Q: The target is an ABM domain-containing protein from Rhodobacterales: MTEAVIIELQPLPGQYTRLAVLVKQMVEQVREYPGCLQADTLLAPDRNEIAIFQRWETAEAFSDYLIWRSKQEDFAQLHTLLAAEPGFKSFALGTGA

The starting binder is an antibody Fv, with its heavy chain (HC) and light chain (LC) each numbered sequentially: VH: EVQLVQSGAEVKKPGSSVKVSCKASGGNFRKYRISWVRQAPGQGLEWMGGILPRYDAENYAQKFQGRVTITADESTSTAYMELSSLRSEDTAVYYCARRRSGGAKKFGVSWGQGTLVTVSS VL: NFMLTQPHSVSESPGKTVTISCTRSSGSIGISSVYWYQQRPGSAPTTVIYRNDKRPSGVPDRFSGSIDSSSNSASLTISGLKTEDEADYYCQSLDYSRLAEVFGGGTKLTVL

A model of the two together, with the target as the first chain:
């Protein structure tokens, strides 16, 4: 079963550009992680929001990625740029996706 | 079929530490996430932490942060959980559990037999 | 931070069907996989459902799992109840924000 996930990030005031750069680098890495089918950065500067769209072979592959990511230096850096903990929304892909 | 065999029961004094082992037989040890879960007498299951042996990536429940250390030795296919500064409330059966790491065609979740740790004065 | 709430106990007669609920307190139940474990007295847990609705090899097809987004819950359904099904049942899900495994409080199933 393919899982689609949106990860919602709220930058601290003044940190939008730094967060966008960091997220772009992280997205490039996740595309190469086992079980990742797709990863894209979504920008909404008018709402002071950055999101990441990801597709995964399984929910377990996504959870393993998150554990691995949590041990990387960029994860700690990410948290210094956020006003709140990341939000997560999961979806099943629609028919024909 | 992967089996998880844990070390034997232990009796400990308050303030000491305990280290429980969990040996995996069969399968590829690197492909599994190992979780540690405890169960106090008459109580439910409580997650303590886990490790991805492939990446030596551990994480802990906030309740146990600072008292628990989880490690893995790939050469012996063994995971370890060490709990320090033991109290009587730490009396429980400690389980290891394994689930396949990453996106895989095969899925498996298996549990060790449990290790009773009794903390008494 | 979320909790998974299960009924403390359920009971039903042999041959009948029982459903055990697992309600998530905040965020969507569907955000991560739900697992179900069976634990007989004095024994280690065993997995009866993974990834919401999948059965491990050796688990009878009378065990089934489902997700209901409207009630924000998962369910374990056991049809054709047998006395050997008498056990404690736990649901589990992941909290991606804390990278924590969250267990429900457990449900004692009595088969009368």
């Amino acid at each position: 079963m393919t899982e689609a996930v949106i990860i919602e990030l709220q930058p601290l005031p003044g940190q939008y550009t730094r967060l966008a750069v960091l997220v772009k680098q992280m997205v490039e890495q996740v595309r190469e992680y086992p079980g990742c089918l797709q990863a894209d950065t979504l920008l909404a500067p008018d709402r002071n929001e950055i999101a990441i769209f990801q597709r995964w072979e399984t929910a377990e592959a996504f959870s393993d990625y998150l554990i691995w990511r949590s041990k990387q230096e960029d994860f700690a850096q990410l948290h210094t740029l956020l006003a709140a903990e990341p939000g997560f929304k999961s979806f099943a892909l629609g028919t024909g996706a | 079929e992967v089996q998880l065999v844990q070390s034997g029961a232990e009796v400990k004094k308050p303030g000491s530490s305990v280290k429980v082992s969990c040996k995996a037989s069969g399968g590829n040890f690197r492909k599994y996430r190992i979780s540690w879960v405890r169960q106090a007498p008459g109580q439910g299951l409580e997650w303590m932490g886990g490790i991805l042996p492939r990446y030596d990536a551990e994480n802990y429940a906030q309740k146990f942060q600072g008292r628990v250390t989880i490690t893995a030795d790939e050469s012996t296919s063994t995971a370890y959980m060490e709990l320090s500064s033991l109290r009587s409330e730490d009396t429980a059966v400690y389980y290891c559990a394994r689930r396949r790491s990453g996106g895989a065609k095969k899925f498996g979740v298996s549990w060790g037999q449990g290790t009773l740790v009794t903390v008494s004065s | 931070n979320f909790m998974l709430t299960q009924p403390h106990s359920v009971s039903e007669s042999p041959g009948k069907t029982v459903t055990i609920s697992c309600t998530r307190s905040s965020g969507s139940i569907g955000i991560s996989s739900v697992y179900w474990y069976q634990q007989r007295p004095g024994s280690a847990p065993t997995t009866v459902i993974y990834r919401n609705d999948k059965r491990p090899s050796g688990v009878p097809d009378r065990f089934s799992g489902s997700i209901d987004s409207s009630s924000n819950s998962a369910s374990l359904t056991i049809s054709g109840l047998k006395t050997e099904d008498e056990a404690d049942y736990y649901c589990q899900s992941l909290d991606y924000s804390r990278l924590a495994e969250v267990f429900g409080g457990g449900t004692k199933l009595t088969v009368l």

Where is the site?

A: It is mainly helical surface between target Ala59 and Phe75, with nearby loops and a strand bearing Phe88, Lys89 and Ser90. All structures and outcomes here are computed, not measured.

Q: The first trial is HC R100G in CDR-H3, where the arginine has no steady target contact. How does the variant bind compared with the start?

A: It is predicted to bind about as well, so the start stays. Gly100 only grazes target Glu60 and Asp64, and the arginine seems dispensable.

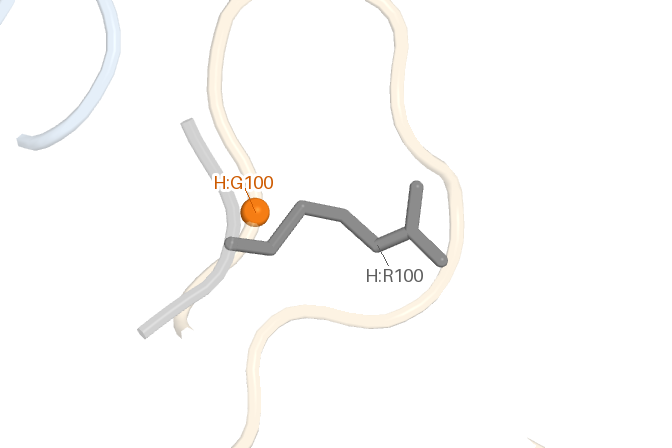
HC R100G, with the old side chain gray and the new residue orange; target residues, blue in close-ups, are too distant to appear. Each close-up shows one of several predicted models, with close polar atoms joined by dashes; the text counts only contacts that most of the models share.

Q: LC Tyr35 in CDR-L1 hydrogen-bonds to target Glu60 and rests against it. True or false: with Y35R, the binder no longer binds as well.

A: True, it is predicted to bind less well, so tyrosine stays. No reliable pose emerges to explain why, but a positive charge near Glu60 is apparently not enough.

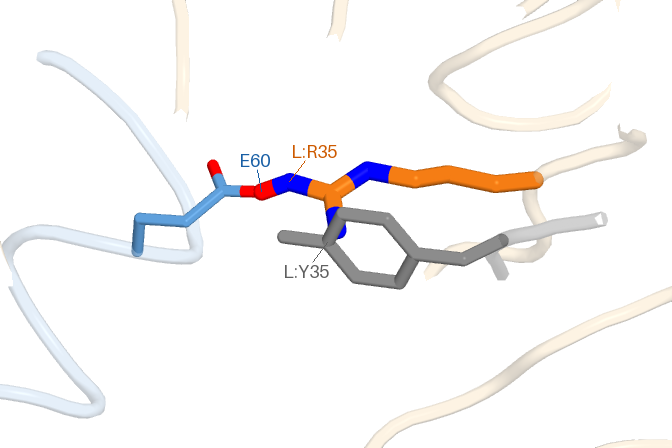
LC Y35R beside target Glu60.

Q: HC Ser101 in CDR-H3 hydrogen-bonds to target Asp64. Does S101R reduce affinity?

A: Yes, predicted affinity falls, and serine stays. The variant cannot be placed confidently, so crowding by the longer side chain is only a guess.

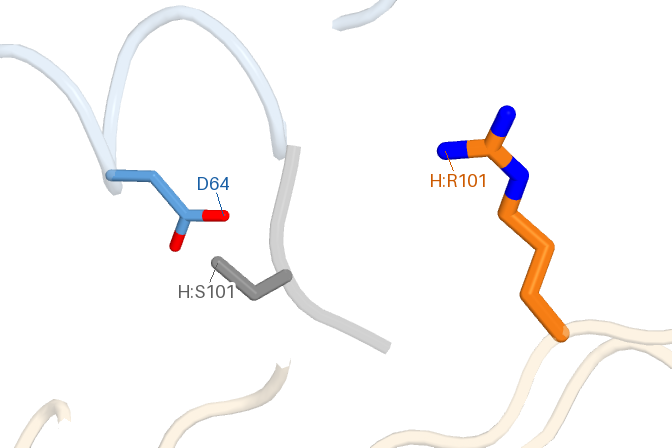
HC S101R laid onto the earlier design's pose, with target Asp64.

Q: LC Leu94 in CDR-L3 just brushes target Ser63. How does L94F compare?

A: It is predicted to bind more tightly and becomes the best design so far. Phe94 lies against target Ser63 and Ile67, its ring probably filling space that leucine leaves open. HC Leu52 also gains contact with target Trp68, while LC Ile31 loses target Phe88.

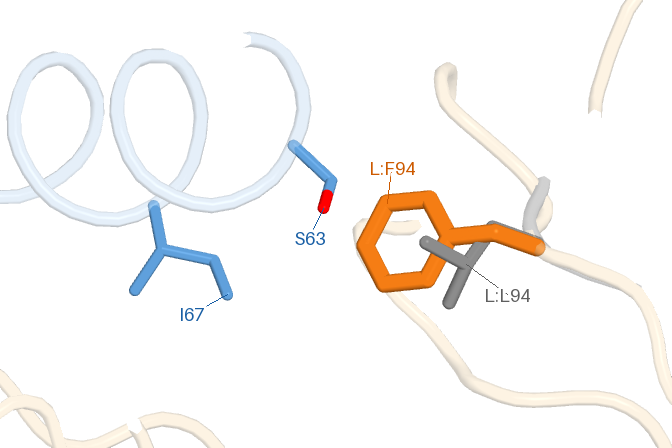
LC L94F with target Ser63 and Ile67.

Q: LC Ile31 in CDR-L1 makes a backbone hydrogen bond to target Ser90. True or false: I31E weakens binding relative to the best design so far.

A: True, modelled binding is weaker, so isoleucine stays. The backbone bond survives, which points to the side chain: a charge may be unwelcome near target Phe88.

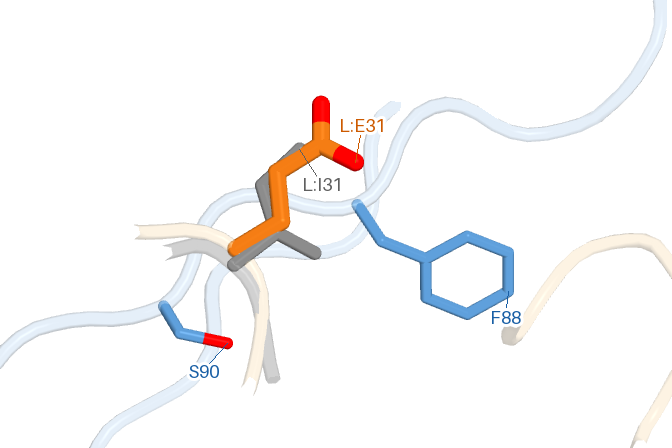
LC I31E with target Phe88 and Ser90.

Q: LC Ser33, also in CDR-L1, lightly touches target Ala59. Does S33N reduce affinity?

A: No, predicted affinity is about the same, and serine stays. Asparagine only skims target Ala59 and Glu60, apparently adding little.

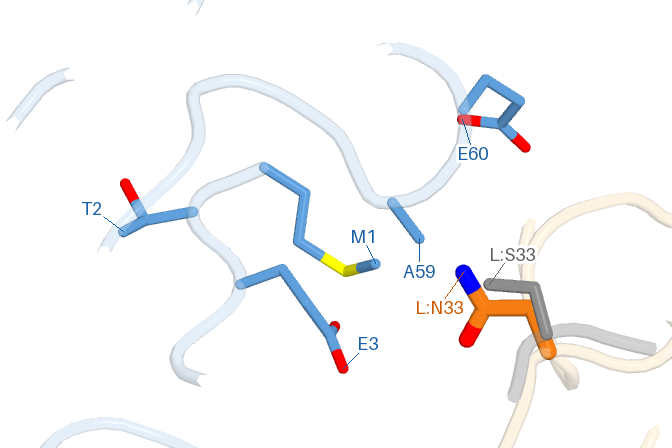
LC S33N with target residues including Glu3, Ala59 and Glu60.

Q: With LC Phe94 in place, HC Ser101 only grazes target Thr58, Glu60, Ala61 and Asp64. How does S101R compare on this background?

A: It is again predicted to bind more weakly and is dropped. Arginine hydrogen-bonds to the backbone of target Pro34 and leans on Glu60 and Ala61, while LC Ile31 regains target Phe88. These added contacts do not explain the loss.

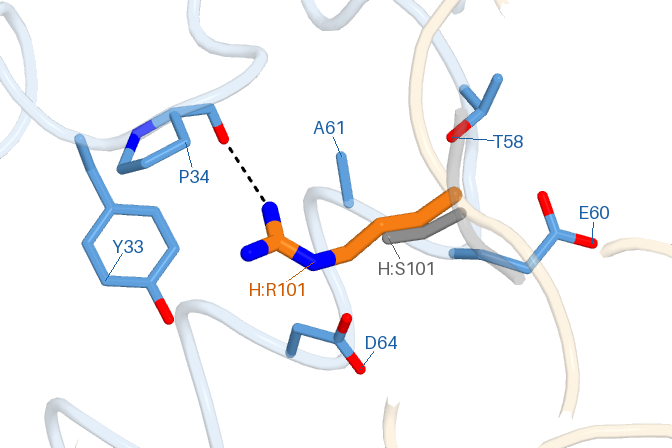
HC S101R with target Tyr33, Pro34, Thr58, Glu60, Ala61 and Asp64.

Q: HC Glu58 in CDR-H2 makes a salt bridge and a backbone hydrogen bond with target Lys71. True or false: with E58L, the binder no longer binds as well.

A: True, it is predicted to bind far less well, so glutamate stays. There is no dependable pose, but leucine cannot pair with lysine's charge, which is a likely cause.

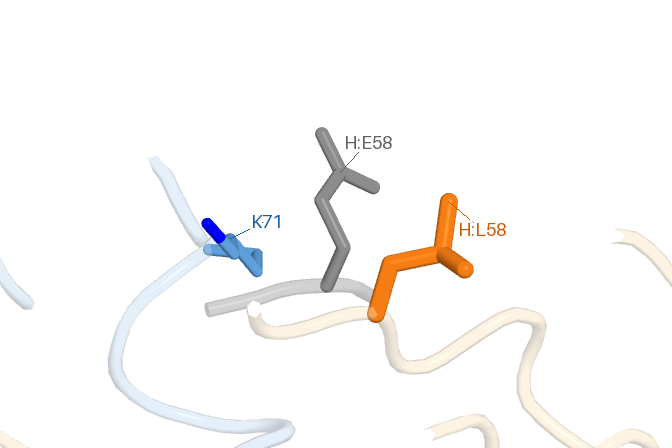
HC E58L beside target Lys71.

Q: HC Arg33 in CDR-H1 forms a salt bridge with target Asp64 and rests on Ile67. Does R33Y reduce affinity?

A: No, it raises predicted affinity and is carried forward. Tyrosine keeps the Ile67 contact without the salt bridge. HC Gly102 gains a backbone hydrogen bond to target Asp64, LC Ser33 a hydrogen bond to target Glu60, and LC Ile31 contact with target Ser90. HC Leu52 loses target Trp68, and HC Glu58 its backbone bond to target Lys71. The ring may suit nonpolar Ile67, or the benefit may come from these surrounding shifts.

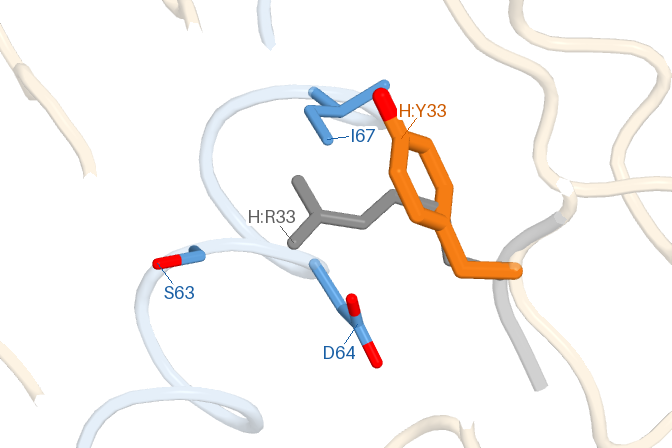
HC R33Y with target Ser63, Asp64 and Ile67.

Q: HC Gly102 in CDR-H3 now makes backbone hydrogen bonds to target Thr58 and Asp64. How does G102A compare with the best design so far?

A: Predicted binding is much the same, and glycine stays. Alanine trades those bonds for contact with target Pro34, and LC Arg51 stops packing against target Glu60. The new nonpolar contact may offset the losses.

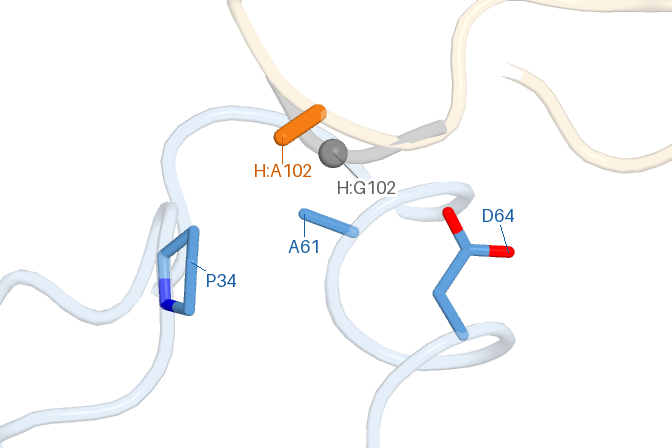
HC G102A with target Pro34, Ala61 and Asp64.

Q: LC Tyr96 in CDR-L3 nestles against target Phe62, Ser63, Leu66 and Phe88. True or false: Y96V weakens binding.

A: True, computed binding is far weaker, so tyrosine stays. The pose is uncertain, but valine is probably too short to span this largely hydrophobic patch.

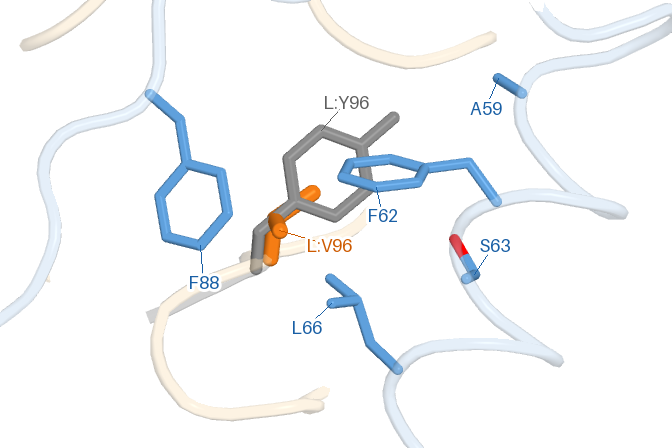
LC Y96V laid onto the earlier design's pose, with target Ala59, Phe62, Ser63, Leu66 and Phe88.

Q: HC Arg99 in CDR-H3 lies against target Glu60 and forms a salt bridge with Asp64. Does R99W reduce affinity?

A: Yes, predicted affinity drops sharply, and arginine stays. No trustworthy pose results; presumably a bulky, neutral ring cannot replace a positive charge beside these acidic residues.

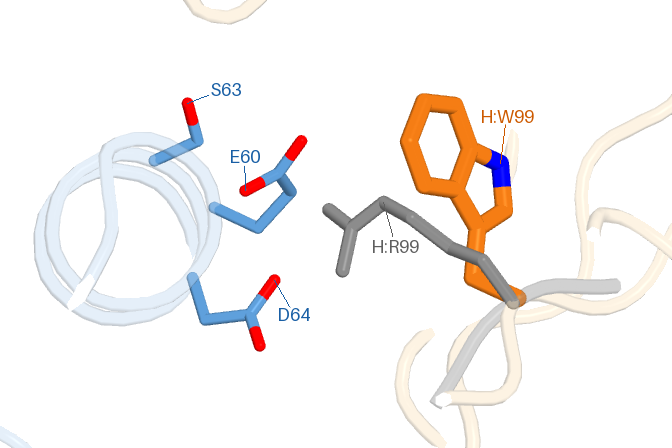
HC R99W laid onto the earlier design's pose, with target Glu60, Ser63 and Asp64.

Q: Back at LC Tyr96, against target Phe62, Ser63, Leu66 and Phe88, how does Y96N compare?

A: It is predicted to bind far more weakly and is dropped. It has no reliable pose either. Since small polar and small nonpolar replacements both fare badly, the large aromatic ring probably matters.

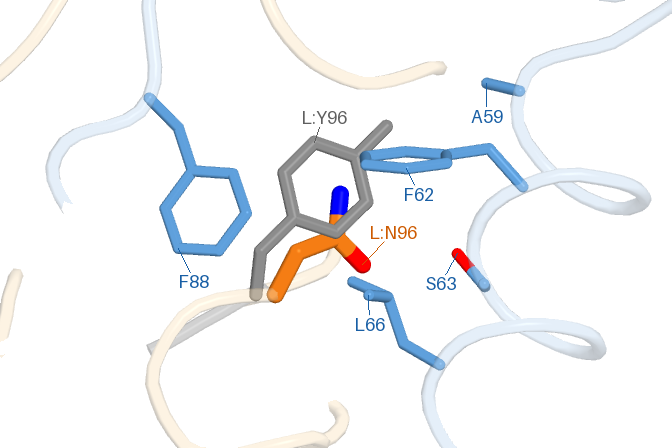
LC Y96N laid onto the earlier design's pose, with target Ala59, Phe62, Ser63, Leu66 and Phe88.

Q: LC Tyr35 still rests on target Glu60 and hydrogen-bonds to it. True or false: with Y35H, the binder no longer binds as well.

A: False, it is expected to bind about as well, though tyrosine stays. Histidine loses the packing but keeps the hydrogen bond. A ring may position its donor better than flexible arginine does.

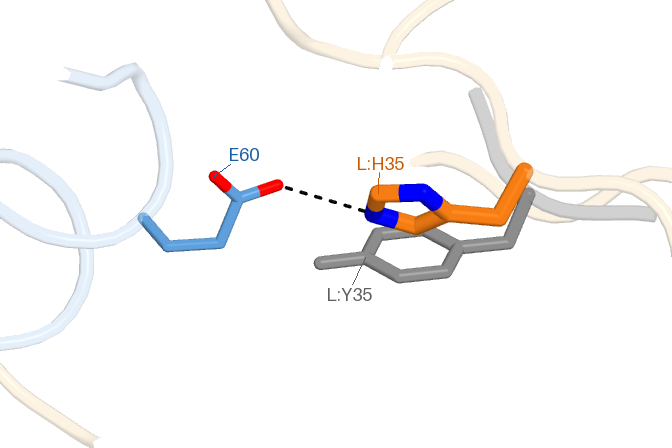
LC Y35H beside target Glu60.

Q: LC Ile31 now lies along target Phe88, Lys89 and Ser90. Does I31L reduce affinity?

A: No, predicted affinity is about level, and isoleucine stays. Leucine touches the same residues. Taken with the glutamate result, this suggests that nonpolar character matters more than exact shape.

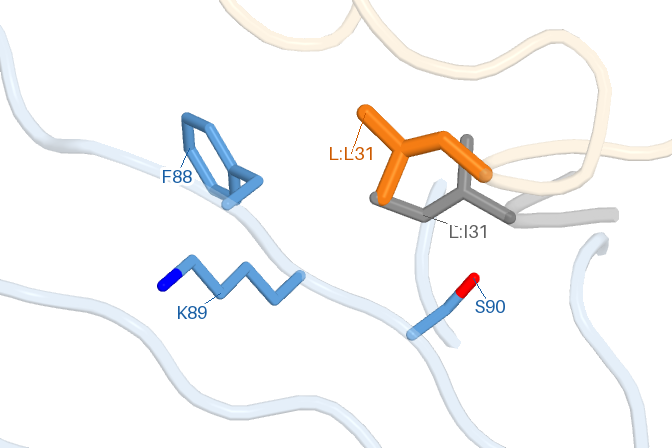
LC I31L with target Phe88, Lys89 and Ser90.

Q: LC Leu99 in CDR-L3 sits against target Leu66. How does L99I compare with the best design so far?

A: It is predicted to bind more tightly and is kept. Isoleucine holds Leu66 and also reaches target Ile67 and Phe75, although LC Tyr96 loses target Ser63. Branching nearer the backbone probably fits this hydrophobic surface better.

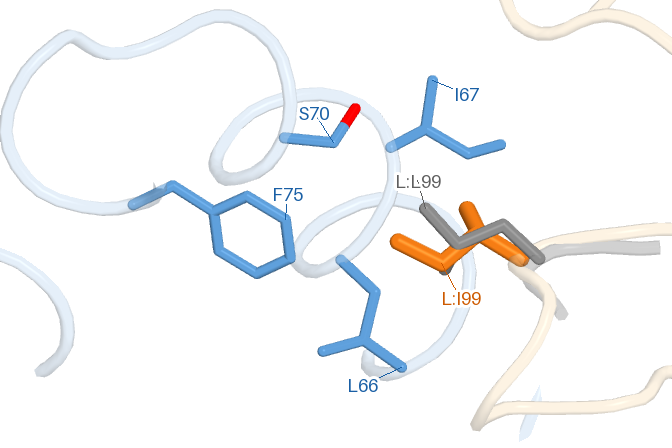
LC L99I with target Leu66, Ile67, Ser70 and Phe75.

Q: Which design is best overall?

A: The one combining HC R33Y, LC L94F and LC L99I. It has a confidently modelled interface and is predicted to bind far better than the start: VH: EVQLVQSGAEVKKPGSSVKVSCKASGGNFRKYYISWVRQAPGQGLEWMGGILPRYDAENYAQKFQGRVTITADESTSTAYMELSSLRSEDTAVYYCARRRSGGAKKFGVSWGQGTLVTVSS VL: NFMLTQPHSVSESPGKTVTISCTRSSGSIGISSVYWYQQRPGSAPTTVIYRNDKRPSGVPDRFSGSIDSSSNSASLTISGLKTEDEADYYCQSFDYSRIAEVFGGGTKLTVL

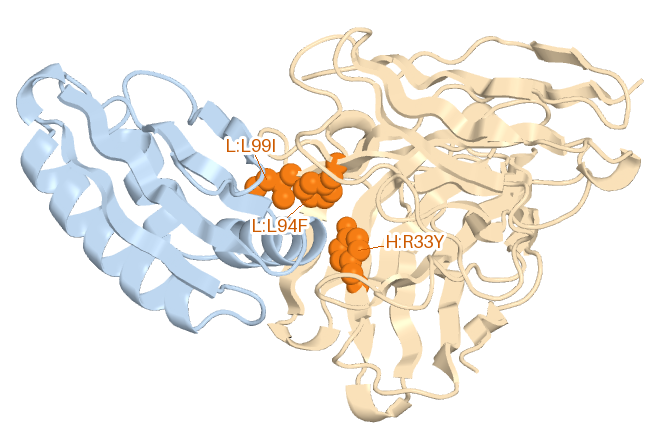
The whole final complex, target pale blue and binder pale orange, with the side chains from HC R33Y, LC L94F and LC L99I as orange spheres.

Q: What does this target want from a binder?

A: The predictions favor aromatic or hydrophobic side chains around target Leu66 and Ile67: rings at HC 33 and LC 94, and isoleucine at LC 99. They also favor LC Tyr96 across target Phe62, Leu66 and Phe88, and isoleucine or leucine at LC 31 along the strand.

For the target's charged residues, they favor HC Glu58 opposite Lys71, HC Arg99 beside Glu60 and Asp64, and tyrosine or histidine at LC 35 to hydrogen-bond with Glu60.

They argue against shrinking LC Tyr96, swapping HC Glu58 or HC Arg99 for hydrophobic residues, placing glutamate at LC 31, or adding arginine at LC 35 or HC 101 merely because acidic target residues lie nearby.